# Mutations in a minibinder against a Zooshikella peptidase

The target is a peptidase from Zooshikella, possibly a single domain of it.

Target sequence: MKTTLIASLVSVLACSHVLAGTDLSPAQAKQLEEQGIIKPLAVLQAQALKTKPGEIIRSELEQDNSRYEYEFTIIDAQKAYWELEVNAQTGAVTKMELDD

Starting binder sequence: PSRRERMEELLEELQAMVEEMKTAQDPEALKARFQAKVALLREAILQSPDPAEKAYFKRELKRAEIRFSRNRMDRLEYLAANQ

Predicted starting complex, target first:
């Protein structure tokens, strides 16, 4: 399906009005967990490791409007690094990419 | 020191720890020190009002974390093979 040009036009509109999401501190993330807005970090980390086994070396929470997304960096047993994005509200893995 | 100068100093210290890991006697103790410094730089990045400054230091911090992790795994492997 060749819808790239249409998606590019939508992206241009988004860039003209709203900057991409805001990084949140660990303290802010904990507060959101306590409020029940996002799932606990340990649960989201477990979901990431279930998808890509290894060691999480970096976790960063980002907010984009009402959406919350964790970015995890995982090193696997072959010393390859993976970037995973996990919806912090649902636990769904939304991206998994080899990170050279 | 200014916020940017403090961020540069923190980044330089982290980069030095990346190199120190190559020969660390106690990789886990060094990891704990590294993570404490990472937390300080992350906090400084969050407080920055300049998006370009934030983007630069976020990128450099991530690079340092990955390099540190790689060197730690190499170091642990070396120590295990030479016991």
């Amino acid at each position: 399906m060749k819808t790239t040009l249409i998606a590019s036009l939508v992206s241009v509109l988004a860039c003209s009005h709203v900057l991409a999401g805001t990084d949140l501190s660990p303290a802010q993330a904990k507060q959101l967990e306590e409020q029940g807005i996002i799932k606990p970090l340990a649960v989201l980390q477990a979901q990431a490791l279930k998808t890509k086994p290894g060691e999480i070396i970096r976790s960063e929470l980002e907010q984009d409007n009402s959406r919350y997304e964790y970015e995890f960096t995982i090193i696997d047993a072959q010393k390859a690094y993976w970037e995973l994005e996990v919806n912090a509200q649902t636990g769904a893995v939304t991206k998994m990419e080899l990170d050279d | 020191p200014s916020r940017r100068e403090r961020m540069e100093e923190l980044l330089e210290e982290l980069q030095a720890m990346v190199e120190e890991m190559k020969t660390a006697q106690d990789p886990e103790a060094l990891k704990a020190r590294f993570q404490a410094k990472v937390a300080l730089l992350r906090e400084a990045i969050l407080q920055s009002p300049d998006p370009a400054e934030k983007a630069y230091f976020k990128r450099e911090l991530k690079r340092a974390e990955i390099r540190f992790s790689r060197n730690r795994m190499d170091r642990l492997e070396y120590l295990a093979a030479n016991q």

All structures and outcomes described here were computed, and none rests on a measured affinity.

## R42Y

The first candidate, R42Y in binder helix 2, gave a predicted gain over the starting design. The arginine had hydrogen-bonded to the backbone of target S59. The tyrosine instead bonded to the backbone of target L24 and packed against P26 and E60, although binder L46 lost contact with L24. An aromatic ring probably suits the nonpolar proline surface better than a flexible, charged side chain. This candidate became the reference, the best design so far.

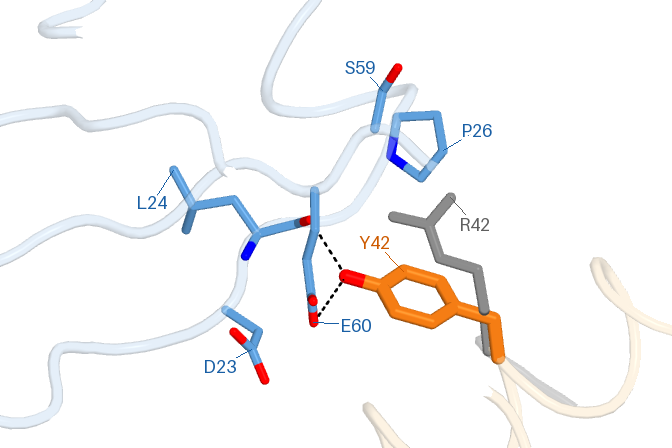
R42Y near target L24, P26, S59 and E60, with the old side chain gray, the new one orange and target residues blue. In every panel, a dashed line is a polar contact in that particular model; the text follows the consensus of the predictions, so the two can differ.

## E65Y and S69A

Predicted affinity fell with E65Y and S69A, both in helix 3. E65 had packed against target R58 and formed a salt bridge with it, whereas Y65 lay against I57. Position 69 touched target I57 before and after. Binder K62 also stopped packing against R58, so poorer coverage of that arginine may have contributed. The reference was retained.

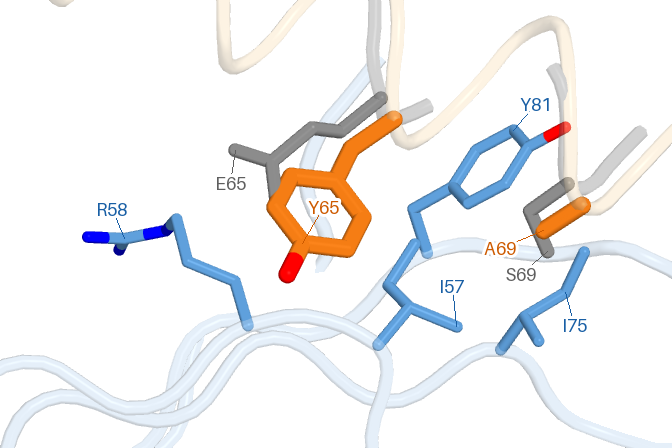
E65Y and S69A near target I57, R58, I75 and Y81.

## K54R and E65R

K54R with E65R was expected to enhance affinity, and both were carried forward. Position 54 had no persistent target contact with either residue. R65 gave up the salt bridge to target R58 but still packed against it, and added a hydrogen bond to the backbone of target I57. Arginine's reach may have outweighed the like charge, though K54R could also have contributed. Binder Y42 lost its bond to target L24.

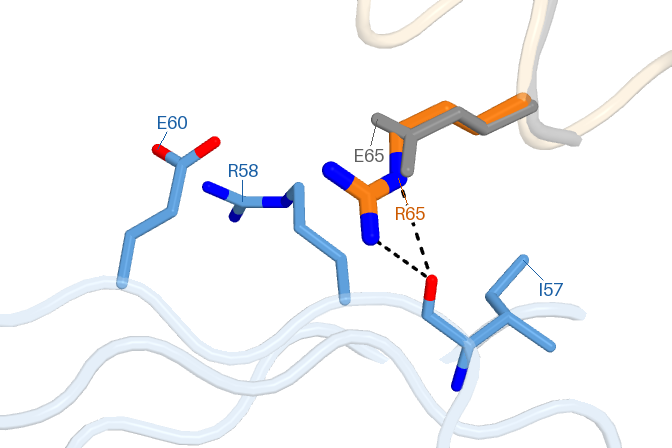
E65R beside target I57, R58 and E60.

## K37T and R63M

The modelled interaction grew stronger with K37T and R63M, which entered the reference. Neither position held a steady target contact before or after. Elsewhere, binder R65 and I66 gained packing against target I57, R70 bonded to the backbone of target K79, and backbone hydrogen bonds from I66 and R70 to target Y81 disappeared. The effect was presumably indirect, perhaps a small resettling of helix 3.

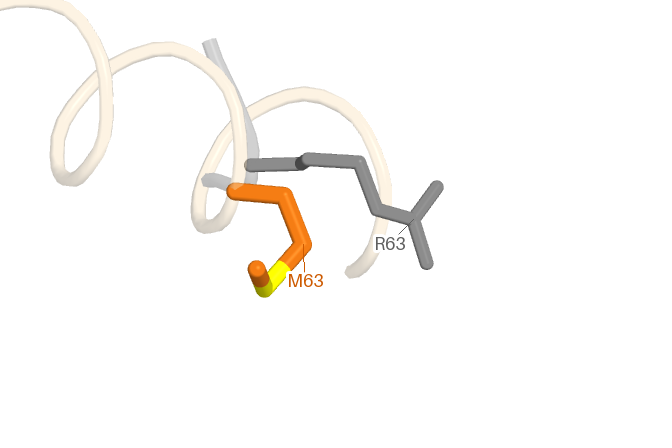
R63M, with no target residue near enough to be drawn.

## Y42R

Restoring arginine with Y42R caused a large predicted loss. The tyrosine had rested against target P26 and E60, while the variant could not be placed reliably on the target. This single mutation supported the ring's importance, and Y42 was kept.

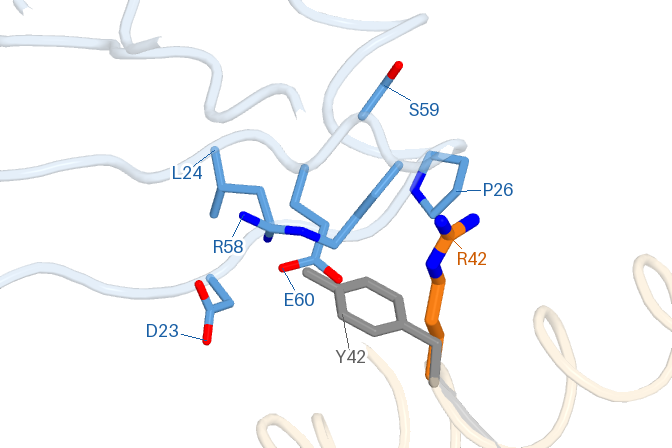
Y42R overlaid on the earlier pose, near target L24, P26 and E60.

## L46W

L46W in helix 2 was expected to reduce affinity and was dropped. Leucine had packed against target D23 and S25, and tryptophan extended this to L24 and P26. Binder K58 gained a salt bridge to target E60, and M73 reached A77. However, the bridge from binder K31 to target E55 was lost, as was the packing of Y42 against E60 and R65 against R58. The bulky ring may have shifted the binder, gaining local contact at the expense of other sites.

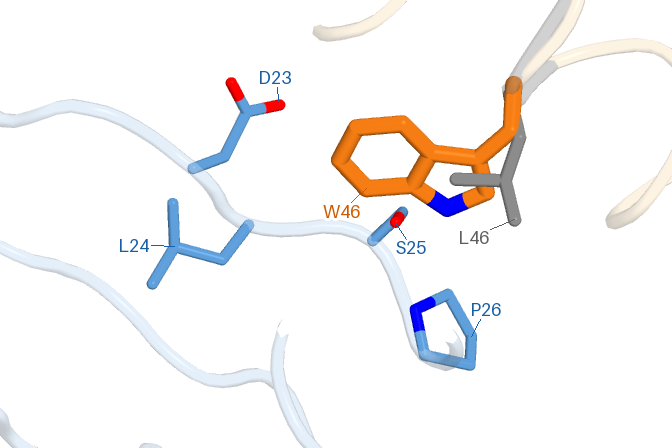
L46W near target D23, L24, S25 and P26, with the old binder overlaid on the new pose.

## R70Y

R70Y in helix 3 weakened the modelled interaction. Both residues hydrogen-bonded to the backbone of target K79, but arginine packed against Y81, whereas tyrosine lay against I75 and K79. Arginine's long, flat-ended side chain may be the better partner for the Y81 ring. R70 stayed.

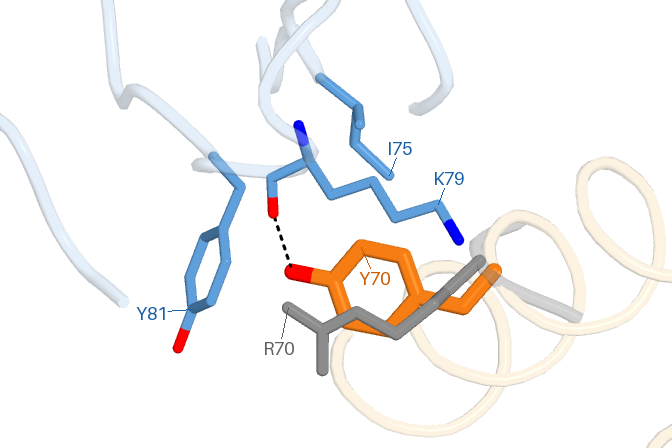
R70Y beside target I75, K79 and Y81.

## Y42E and E77G

Predicted affinity fell sharply with Y42E and E77G, and neither was kept. Neither new residue held a target contact, so the packing against target P26 and E60 and the salt bridge from binder E77 to target K79 were gone. Binder K62 and S69 also lost packing against target R58 and I57, respectively, although K58 gained a bridge to E60. Glutamate is plausibly a poor match for a proline and another glutamate, and glycine tends to destabilize helices.

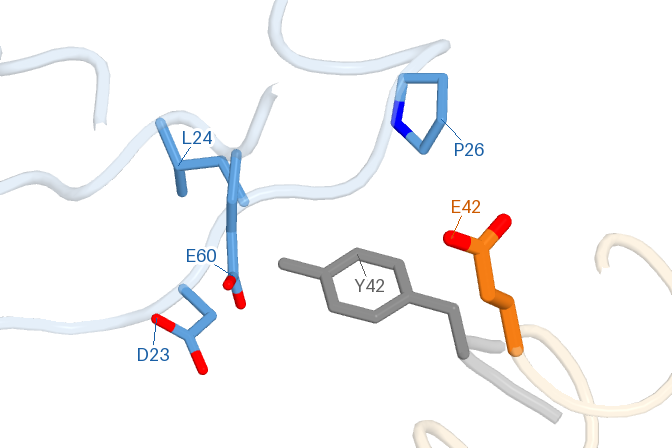
Y42E near target D23, L24, P26 and E60.

## Y42R and E77W

Combining Y42R with E77W produced a large predicted loss, leaving the reference unchanged. The pair removed the ring against target P26 and a charge partner for target K79, and no dependable pose emerged. Because Y42R alone had behaved similarly, little could be inferred about E77W.

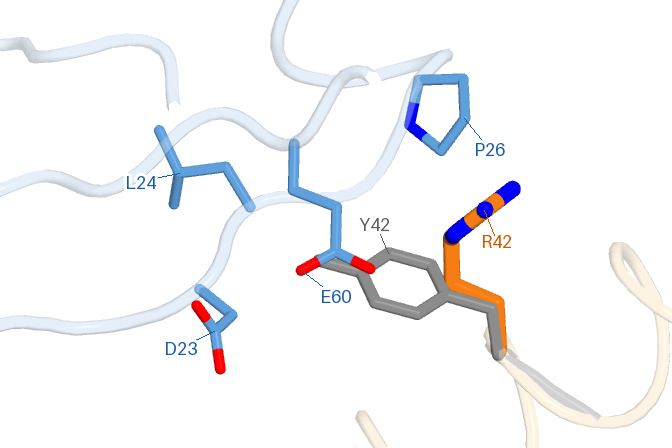
Y42R superposed on the earlier pose, near target D23, L24, P26 and E60.

## K62W and I66Y

The modelled interaction became much weaker with K62W and I66Y. K62 had formed salt bridges with target E83 and D99, despite lying against the like-charged R58, and I66 had packed among target I57, T73 and Y81. The variant's placement was uncertain. Lost charge pairing, crowding by the larger rings, or both could have been responsible. The pair was discarded.

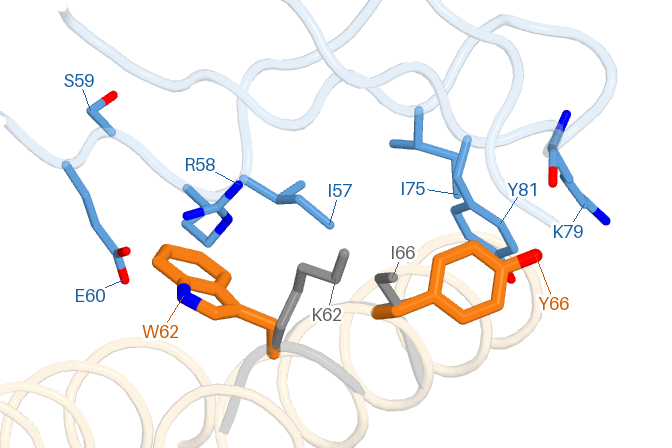
K62W and I66Y laid onto the earlier pose, near target I57, R58, I75 and Y81.

## A44V

A44V left predicted affinity essentially unchanged and was not adopted. Neither residue at this helix 2 position engaged the target steadily, and a new contact between binder M73 and target A77 brought no evident benefit.

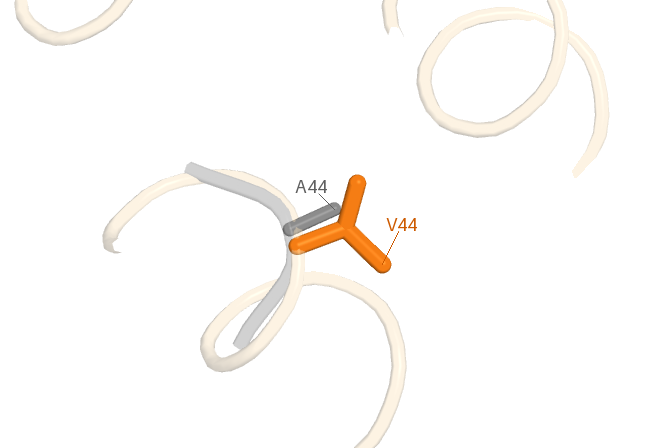
A44V, with no target residue within drawing range.

## E9T and R67E

E9T in helix 1 and R67E in helix 3 were together expected to reduce affinity greatly. Neither original residue had a lasting target contact, yet the variant lacked a reliable pose. The contacts did not explain this, although altered helix stability or charge balance was possible. The reference stood.

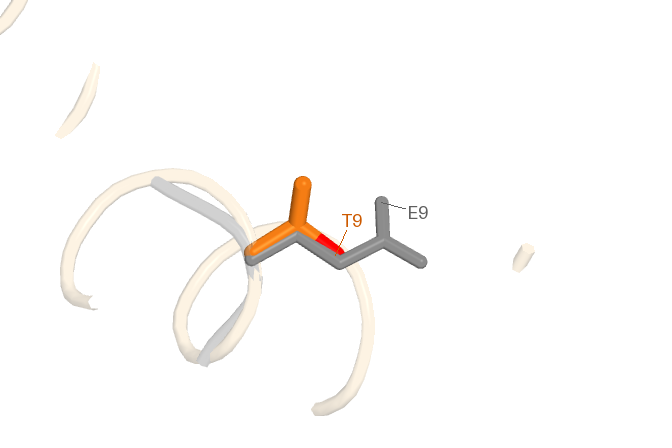
E9T laid onto the earlier pose, with no target residue close enough to show.

## Y42R, R65Q and D74T

The candidate carrying Y42R, R65Q and D74T showed a predicted loss and was set aside. R42 touched target P26 but not E60. Q65 still packed against target R58 but lost the packing and backbone bond with I57. T74 replaced a salt bridge to target K79 with a hydrogen bond. Each site kept only part of its interaction, so no single mutation could be blamed.

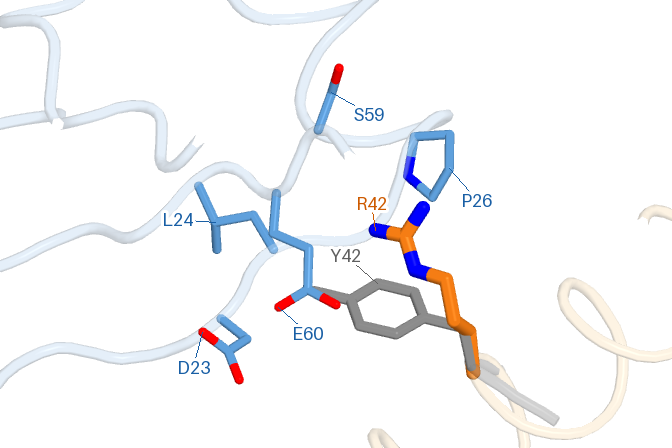
Y42R among target L24, P26, S59 and E60.

## R65E

Predicted affinity declined with the reversion R65E. Glutamate recovered the salt bridge to target R58 but lost arginine's backbone bond and packing with I57. Binder I66 also lost packing against target I57 and T73. New hydrogen bonds from binder Y42 to target L24 and from I66 to Y81, and a bridge from K58 to E60, did not compensate. Packing around I57 appeared to matter more than pairing charges with R58, and R65 was retained.

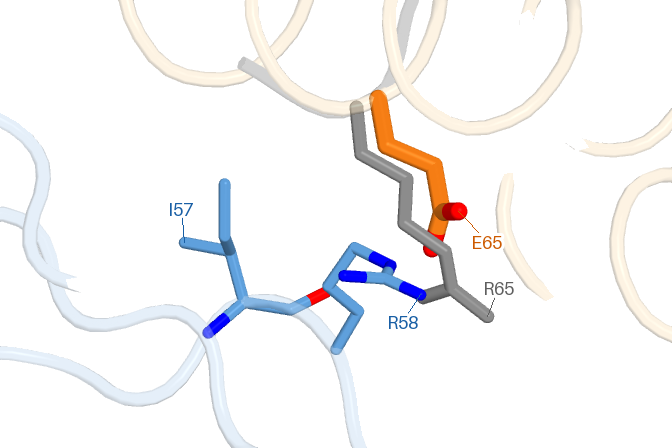
R65E beside target I57 and R58.

## E13Q, V38A and S69A

E13Q, V38A and S69A together yielded a predicted gain and formed the new reference. Positions 13 and 38 made no sustained target contact in either design. S69 had touched target I57, while A69 reached I75 as well, and binder M73 gained contact with target A77. Alanine favors helices and plausibly suits these isoleucines better than a hydroxyl does. However, S69A was never tested alone, and it had accompanied a predicted loss when paired with E65Y.

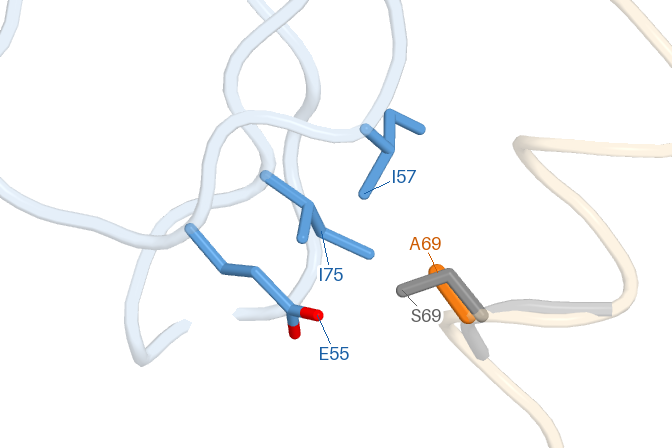
S69A near target E55, I57 and I75.

## L46F and K62R

L46F with K62R greatly weakened the modelled interaction, and neither was carried forward. F46 added target L24 to leucine's contacts with D23 and S25. R62 preserved lysine's salt bridges to target E83 and D99 and remained against R58. The contacts did not account for so large a change.

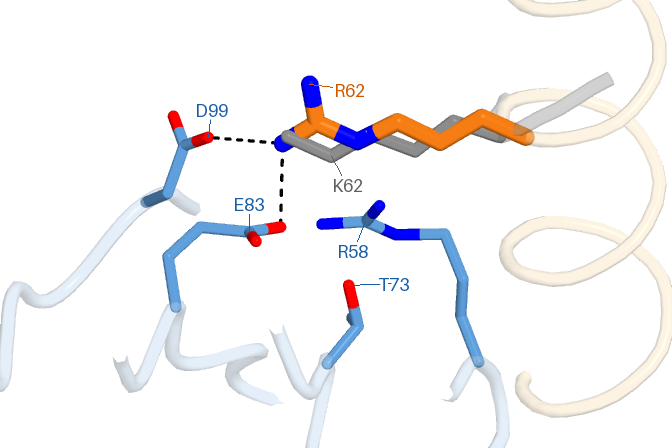
K62R among target R58, T73, E83 and D99.

## What the predictions favor

The best design carried E13Q, K37T, V38A, R42Y, K54R, R63M, E65R and S69A. It had a confidently modelled interface and a large predicted gain over the start.

Final binder sequence: PSRRERMEELLEQLQAMVEEMKTAQDPEALKARFQATAALLYEAILQSPDPAERAYFKRELKMARIRFARNRMDRLEYLAANQ

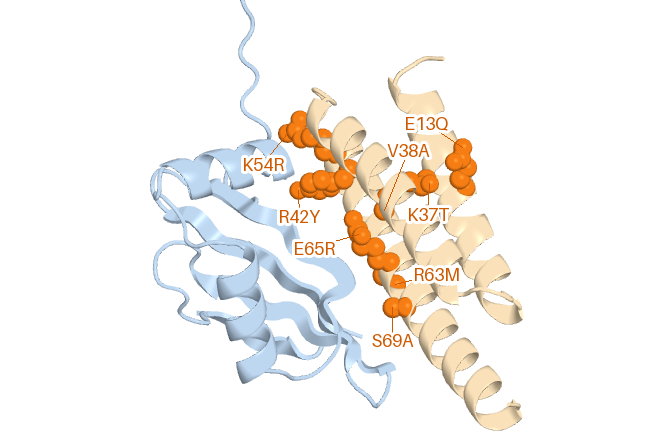
The final complex, with the target pale blue, the binder pale orange and side chains that differ from the start as orange spheres.

On helix 2, the predictions favor tyrosine at binder position 42, against target P26 and E60, and leucine at 46, against D23 and S25. On helix 3, they favor arginine at 65, along target I57 and R58, and at 70, against Y81 and the K79 backbone. These single-mutation comparisons give the firmest guidance.

With less direct support, they favor nonpolar binder residues I66, A69 and M73 over the strand surface formed by target I57, T73, I75 and Y81. Complementary charges surround this patch: binder K31 and R72 pair with target E55, K58 with D23, K62 with E83 and D99, and D74 and E77 with K79.

The predictions argue against charged replacements at binder position 42, glutamate at 65, tryptophan at 46 and tyrosine at 70. Rings at 46, 62, 65 and 66 also fared poorly in combinations. Extra contacts alone did not ensure a predicted gain, and positions without target contacts could not be assumed neutral.